The surface this antibody Fv covers is mostly helical, with acidic side chains set among tyrosines and small hydrophobic patches, and an arginine and a loop at the chain's end also within reach. It belongs to a sporulation protein from Bacillaceae, possibly one domain of it.

Target sequence: MNQPLLYVREILAGHTESKFGKEIYSKLTNSGHDTEEYFVRSLSGEEMYYLNSILAEAIDYANQEKDDERSRQLNAVYELLTI

Starting design: VH: EVQLVESGGGLVQPGGSLRLSCAASGFTFKYGRFHWVRQAPGKGLEWVASIDFYFGWASYADSVKGRFTISADTSKNTAYLQMNSLRAEDTAVYYCARTEFGGLAYWGQGTLVTVSS VL: DIQMTQSPSSLSASVGDRVTITCRASQSIDYELAWYQQKPGKAPKLLIYSADKLKSGVPSRFSGSRSGTDFTLTISSLQPEDFATYYCQQYFQRPLTFGQGTKVEIK

Structure prediction before any mutation:
């Protein structure tokens, strides 16, 4: 699991009580997705919308905390969701 | 039901300005991206601009950079395209569109912009 | 920029024909390709996303496939409502780019 996906996993761990959070977390942790590109491709449209919402807020928080590394790593996945 | 409605098209002289609006209903404007795509009469589709609703980050085609500005007002559920320094080659039907599943799943009906002396 | 080259520019076909339209990307775009249908005076309509995934509500006679940088839209049995112009579009990177279109006409 590459570094952007490790940051995403950390965020998703706090969202596993929701249907989509649980499904996305499972897809992320059940390996075979070594890159953010392959991971995003495995998501349904609904899962992409859900992940987009939680990553946007996580990136915003990282920016407020001046955590540039976290912001950059989360953005590597976020940019794939919003095209 | 998601709906997109463009407005603000019309006839304008070269060097003039117009502001297009895209009013949306049936979803929340907090997340996601909007796009403007144009089609010159009898021609194909050309992407113009995109905006990320949460961050307000915009991107533009090279042909419109510095002249067009995309924006959004989440309180009005509306996206905008400010078009300045218009040229004859900007004449087109302008569509707003929203991404779903990676493709442009929702489109408005289009609004015609004619740039002519 | 990623150039999308469609072929043919136009074709004539009869109801019931199998129609194929090809789109080639100038570089790898993985599976990040969509197909649209557009009828005169109307906005484009999304048919296929992720190269081979059918949008909900689109008839199953439409299908998409990928081989490297070559992408194909197939209509297995052409219907009267399928006479339109078809566009491919990559969304791998900005600028988002479309093919030039393929007009499918009645023979």
């Amino acid at each position: 699991m590459n570094q952007p996906l490790l940051y995403v996993r950390e965020i998703l761990a706090g969202h596993t009580e929701s249907k989509f959070g649980k499904e996305i977390y499972s897809k992320l942790t059940n390996s075979g997705h070594d890159t953010e590109e392959y991971f995003v491709r495995s998501l349904s449209g609904e899962e992409m919308y859900y992940l987009n919402s939680i990553l946007a807020e996580a990136i915003d928080y990282a920016n407020q905390e001046k955590d540039d590394e976290r912001s950059r790593q989360l953005n590597a996945v976020y940019e794939l969701l919003t095209i | 039901e998601v709906q997109l409605v463009e407005s603000g098209g019309g006839l304008v002289q070269p060097g003039g300005s117009l502001r297009l609006s895209c009013a949306a209903s049936g979803f929340t404007f907090k997340y996601g991206r909007f796009h403007w795509v144009r089609q010159a009469p009898g021609k194909g589709l050309e992407w113009v601009a995109s905006i990320d609703f949460y961050f307000g980050w915009a991107s533009y085609a090279d042909s419109v950079k510095g002249r067009f500005t995309i924006s959004a007002d989440t309180s009005k559920n509306t996206a905008y395209l400010q078009m300045n320094s218009l040229r004859a080659e900007d004449t087109a039907v302008y569509y707003c569109a929203r991404t779903e599943f990676g493709g442009l799943a929702y489109w408005g009906q289009g609004t015609l912009v004619t740039v002519s002396s | 920029d990623i150039q999308m080259t469609q072929s043919p520019s136009s074709l004539s076909a009869s109801v019931g024909d199998r129609v194929t339209i090809t789109c080639r990307a100038s570089q790898s775009i993985d599976y990040e390709l969509a197909w649209y249908q557009q009828k005169p005076g109307k906005a484009p309509k999304l048919l296929i996303y992720s190269a081979d995934k059918l949008k909900s509500g689109v008839p199953s006679r439409f299908s998409g496939s990928r081989s490297g940088t070559d992408f194909t839209l197939t209509i297995s049995s052409l219907q009267p409502e399928d006479f339109a112009t078809y566009y491919c579009q990559q969304y791998f990177q900005r600028p988002l780019t479309f093919g030039q279109g393929t007009k499918v006409e009645i023979k």

Nothing here is measured in an experiment: the structures and binding effects are all computed predictions. Binder residues are marked HC (heavy chain) or LC (light chain) and numbered sequentially along each chain. Each trial is compared with the incumbent, the best design so far.

## Trial 1: HC Tyr54

What does changing HC tyrosine 54 to arginine do? It is predicted to weaken binding. In CDR-H2, the tyrosine lies against target Ala56, Glu57 and Asp60 and hydrogen-bonds to Asp60. Arginine looks a natural partner for those acids, but the variant has no reliable placement, suggesting that charge cannot replace the ring.

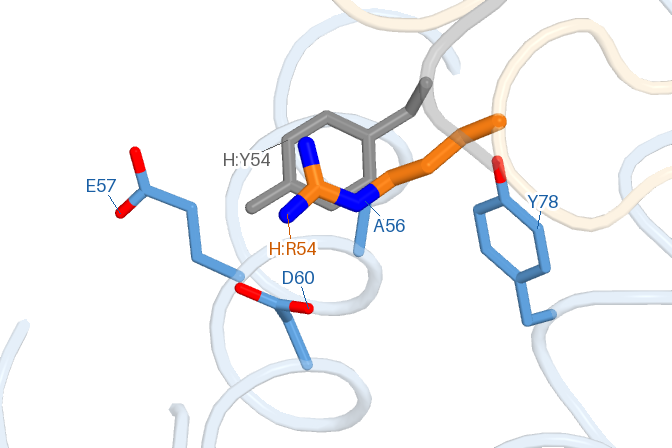
HC tyrosine 54 (gray) to arginine (orange), with target Ala56, Glu57, Asp60 and Tyr78 in blue. Here and below, any dashes link polar atoms that lie close in one sampled model; the text follows the consensus of the predictions, so the two can differ.

## Trial 2: HC Tyr31 and LC Phe92

What about HC tyrosine 31 to leucine with LC phenylalanine 92 to tyrosine? The pair ranks far lower. HC Tyr31, in CDR-H1, touches target Ser53, Ala56 and Glu57, giving Glu57 a hydrogen bond that leucine's side chain cannot make. LC Phe92, in CDR-L3, has no steady contact. The HC mutation is the likelier cause, though neither is tested alone.

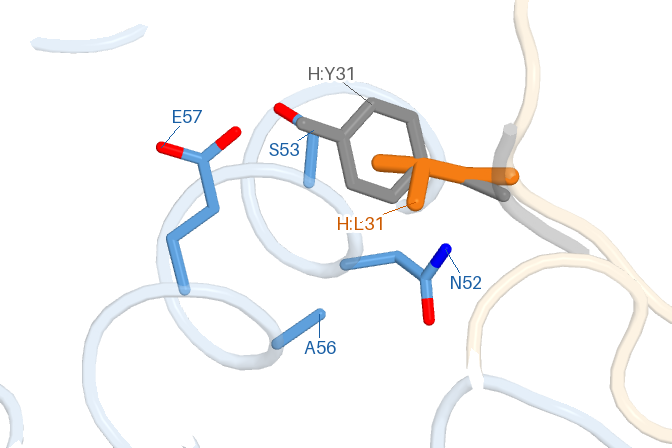
HC tyrosine 31 to leucine, overlaid on the earlier pose near target Ser53, Ala56 and Glu57.

## Trial 3: HC Glu100

Does reversing a CDR-H3 charge, HC glutamate 100 to lysine, matter? The design ranks about the same, so the incumbent stays. Glutamate has no consistent partner, and lysine only grazes target Thr82, which HC Thr99 now touches too. Neither charge seems to contribute much.

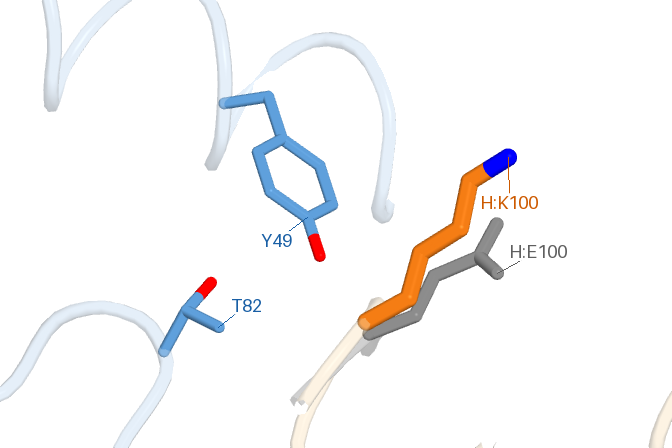
HC glutamate 100 to lysine, with target Tyr49 and Thr82.

## Trial 4: LC Tyr31

How does LC tyrosine 31 to aspartate fare? By the model, it is less likely to bind. This CDR-L1 tyrosine rests against target Arg41. Aspartate could in principle form a salt bridge there, but the variant's position is uncertain, and a short, charged side chain may offer too little packing surface.

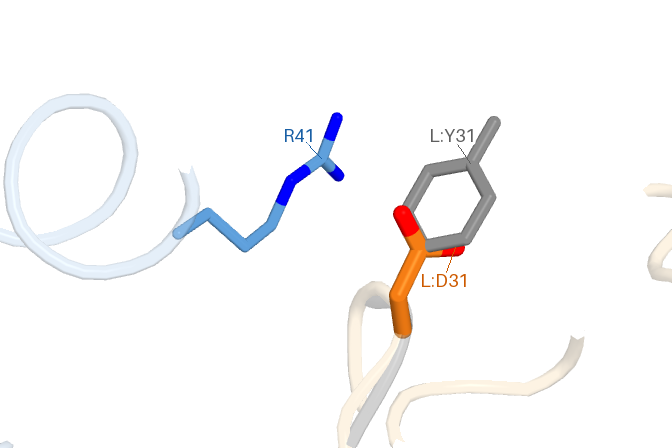
LC tyrosine 31 to aspartate, overlaid on the earlier pose beside target Arg41.

## Trial 5: HC Tyr54 and Phe55

What follows from HC tyrosine 54 to asparagine plus HC phenylalanine 55 to glycine? Binding is predicted to weaken greatly. Together, these CDR-H2 rings cover target Ala56, Glu57, Ile59, Asp60 and Tyr78. A small amide and a bare backbone probably leave much of that patch exposed.

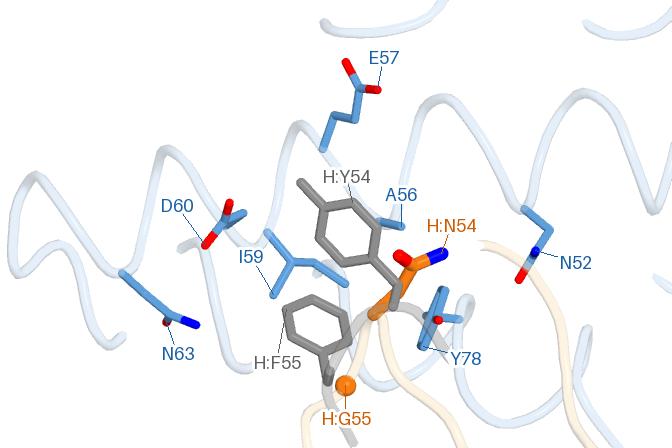
HC tyrosine 54 to asparagine and phenylalanine 55 to glycine, overlaid on the earlier pose near target Ala56, Ile59, Asp60 and Tyr78.

## Trial 6: HC Asp52

Where does HC aspartate 52 to glycine rank? It ranks lower than the incumbent. The CDR-H2 aspartate both touches and hydrogen-bonds to target Tyr78. Glycine presumably gives up that interaction and may also loosen the loop.

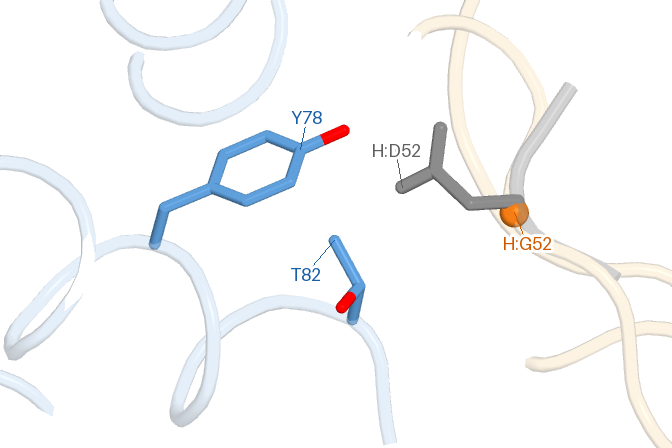
HC aspartate 52 to glycine, overlaid on the earlier pose near target Tyr78 and Thr82.

## Trial 7: HC Tyr31

What is the effect of HC tyrosine 31 to lysine? The design is far less likely to bind, by the model. Lysine might pair with target Glu57, but no dependable arrangement emerges. As with leucine, the likely loss is the ring's broad contact across target Ser53, Ala56 and Glu57.

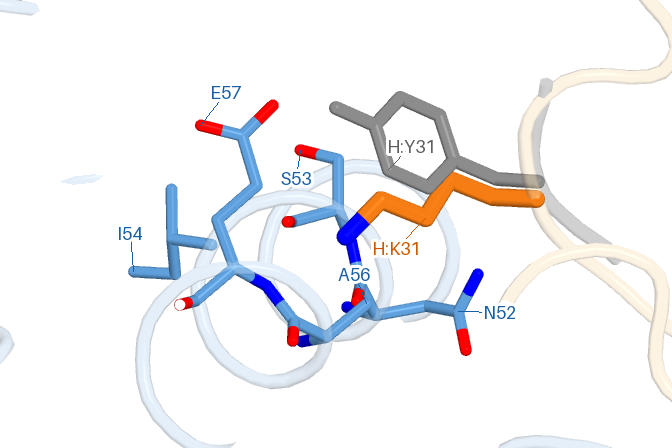
HC tyrosine 31 to lysine, overlaid on the earlier pose near target Ser53, Ala56 and Glu57.

## Trial 8: HC Tyr54

How does HC tyrosine 54 to lysine compare with the incumbent? It ranks far lower. Like arginine, lysine offers positive charge to target Glu57 and Asp60, yet cannot be placed with confidence. The tyrosine's flat face and hydroxyl appear to suit this helix better than a flexible cation.

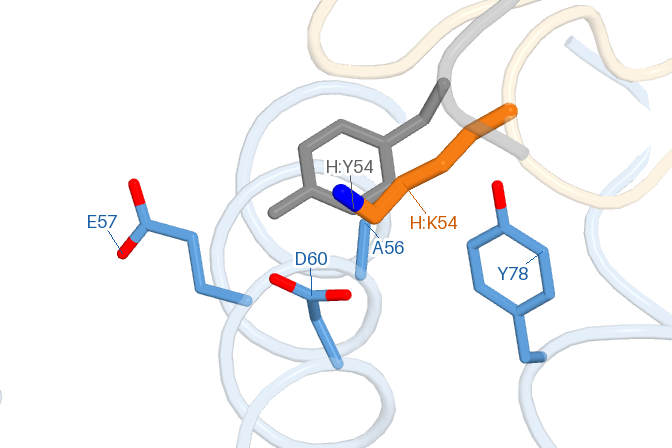
HC tyrosine 54 to lysine, with target Ala56, Glu57, Asp60 and Tyr78.

## Trial 9: HC Gly102

What happens with HC glycine 102 to arginine? The mutation is predicted to strengthen binding, and this design becomes the incumbent. Where the CDR-H3 glycine has no steady contact, arginine hydrogen-bonds to the backbone of target Leu80 and Leu81. Carbonyls at the end of a helix often lack partners, which probably explains why a long, positively charged donor fits.

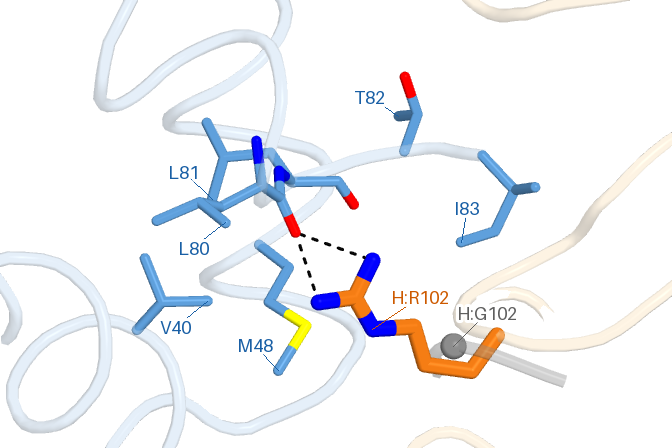
HC glycine 102 to arginine, with target Met48, Leu80, Leu81 and Ile83.

## Trial 10: HC Tyr54 and LC Leu96

What comes of pairing HC tyrosine 54 to histidine with LC leucine 96 to tryptophan? Predicted binding weakens sharply. In the incumbent, HC Tyr54 hydrogen-bonds to both target Glu57 and Asp60, while LC Leu96 in CDR-L3 just brushes target Ile83. Histidine may fall short of the acids, or tryptophan may crowd the interface; the trial cannot separate the two.

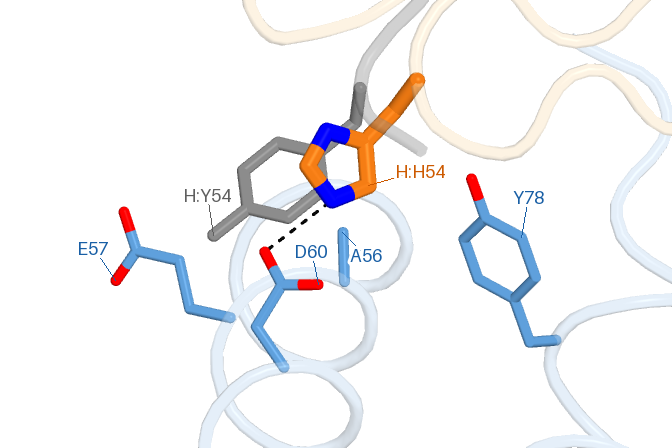
HC tyrosine 54 to histidine, with target Ala56, Glu57, Asp60 and Tyr78.

## Trial 11: HC Phe55

What does HC phenylalanine 55 to threonine do? The design ranks far lower. The phenyl ring sits against target Ala56, Ile59, Asp60 and Tyr78, a largely hydrophobic patch that small, polar threonine probably cannot cover. This ring seems to matter even with HC Tyr54 intact.

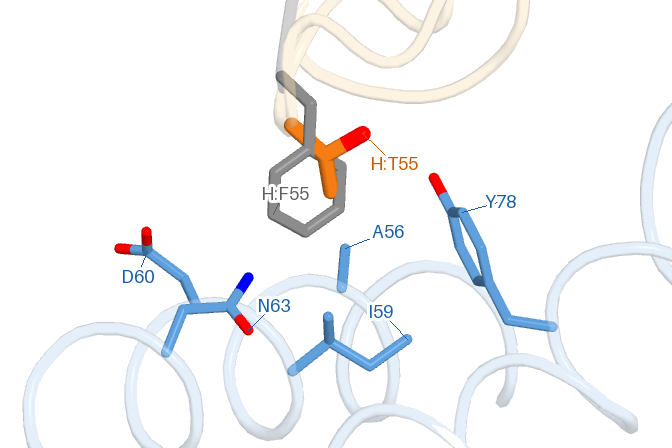
HC phenylalanine 55 to threonine, with target Ala56, Ile59, Asp60 and Tyr78.

## Trial 12: HC Gly32

How does the design respond to HC glycine 32 to leucine? Binding is predicted to weaken. The CDR-H1 glycine only skims target Asn52, whereas leucine meets target Tyr49. HC Phe29 also reaches that tyrosine, and HC Phe101 reaches target Met48. However, HC Lys30 loses its salt bridge to target Glu57, and HC Tyr31 leaves target Ser53 and Ala56. Those losses apparently outweigh the gains.

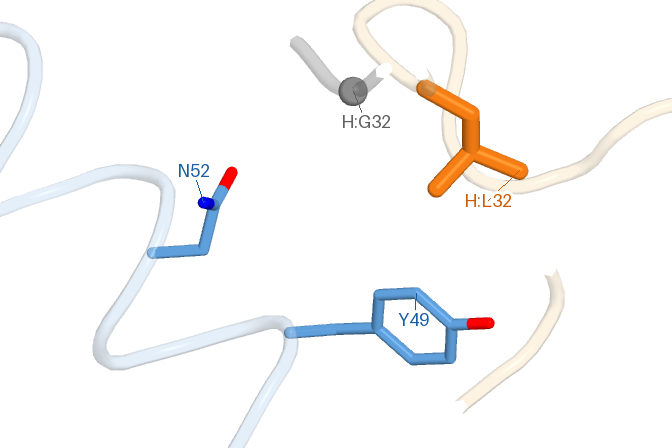
HC glycine 32 to leucine, with target Tyr49 and Asn52.

## Trial 13: HC Thr99 and Phe101

What about HC threonine 99 to serine with HC phenylalanine 101 to glutamate? This CDR-H3 pair ranks higher, and both mutations are carried forward. Serine keeps threonine's contact with target Ile83 and adds a hydrogen bond to its backbone. Glutamate stays against target Gly45 but drops phenylalanine's contact with Glu46. Meanwhile, HC Arg102 loses its bond to target Leu81, and LC Arg94 its salt bridge to target Glu79. These mixed changes do not clearly explain the gain, and neither mutation can be credited alone.

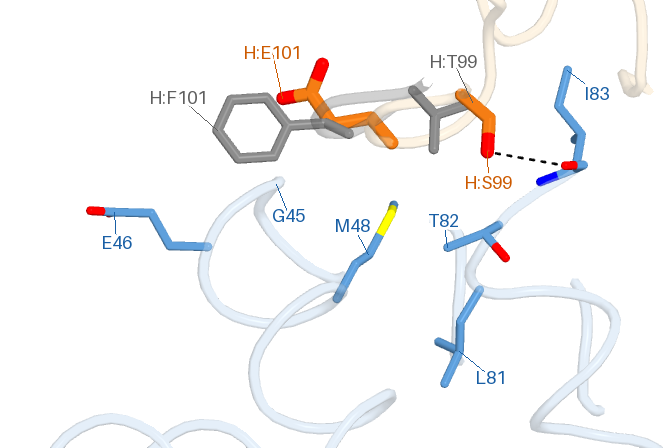
HC threonine 99 to serine and phenylalanine 101 to glutamate, with target Gly45, Glu46, Met48 and Ile83.

## Trial 14: LC Lys53

What does LC lysine 53 to glutamate bring? By the model, binding becomes far less likely. The CDR-L2 lysine hydrogen-bonds to the backbone of target Arg41; glutamate cannot donate that bond and finds no steady partner. The binder shifts, losing the salt bridge from LC Asp52 to target Arg41, along with HC Ser99's hydrogen bond and HC Leu104's contact to target Ile83. The lysine may help hold the binder's orientation.

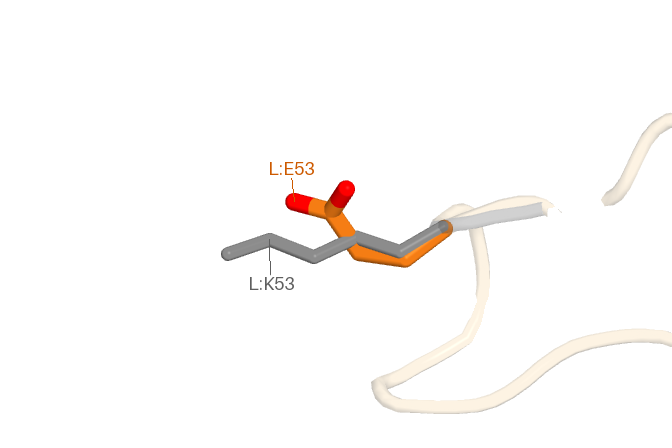
LC lysine 53 to glutamate, with the old binder overlaid on the new pose and no target residue close enough to draw.

## Trial 15: LC Tyr31

How does LC tyrosine 31 to valine fare? It is predicted to strengthen binding greatly and gives a new incumbent. Valine keeps the contact with target Arg41, while the larger changes occur in CDR-H1. HC Phe29 settles against target Phe20, Tyr49 and Tyr50, and HC Tyr31 gives up target Ser53, Ala56 and its bond to Glu57. Perhaps a compact nonpolar side chain, unlike aspartate, preserves local packing while letting the binder adjust.

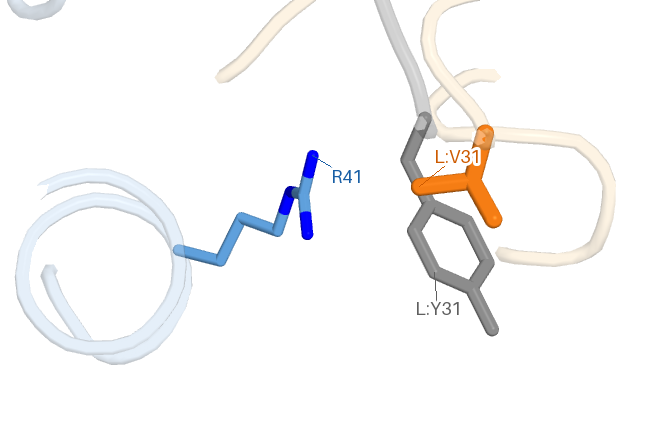
LC tyrosine 31 to valine, beside target Arg41.

## What this target wants

The best design carries HC glycine 102 to arginine, HC threonine 99 to serine, HC phenylalanine 101 to glutamate and LC tyrosine 31 to valine. It ranks far higher than the start, with a confidently predicted interface.

Final design: VH: EVQLVESGGGLVQPGGSLRLSCAASGFTFKYGRFHWVRQAPGKGLEWVASIDFYFGWASYADSVKGRFTISADTSKNTAYLQMNSLRAEDTAVYYCARSEERGLAYWGQGTLVTVSS VL: DIQMTQSPSSLSASVGDRVTITCRASQSIDVELAWYQQKPGKAPKLLIYSADKLKSGVPSRFSGSRSGTDFTLTISSLQPEDFATYYCQQYFQRPLTFGQGTKVEIK

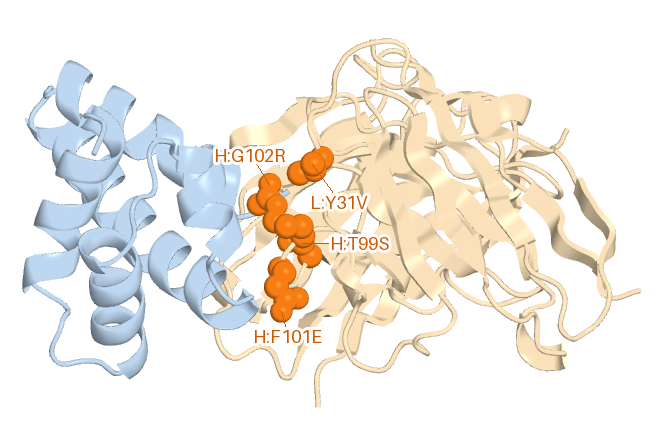
The final complex, with the target pale blue, the binder pale orange and the mutated side chains as orange spheres.

The predictions favor tyrosine at HC 54 and phenylalanine at HC 55 over the target helix around Ala56 and Asp60, with HC Asp52 bonding to target Tyr78. HC Phe29 supplies another ring against target Phe20, Tyr49 and Tyr50. HC Tyr31 resists replacement early on, although it is no longer a main contact in the final design.

In CDR-H3, they favor a long donor, HC Arg102, reaching the target backbone at Leu80, and the pairing of HC Ser99 with Glu101. HC Arg98 and Ser99 hydrogen-bond to target Tyr49, while HC Arg33, HC His35, HC Leu104 and LC Tyr91 gather around target Ile83. At target Arg41, they favor compact, nonpolar LC Val31 between two salt-bridging acids, LC Asp30 and Glu32.

The predictions argue against shrinking the CDR-H2 contact residues, putting leucine at HC 32 or reversing the charge of LC Lys53. They also warn against trading a contacting tyrosine for a charged residue simply because the target carries the opposite charge nearby.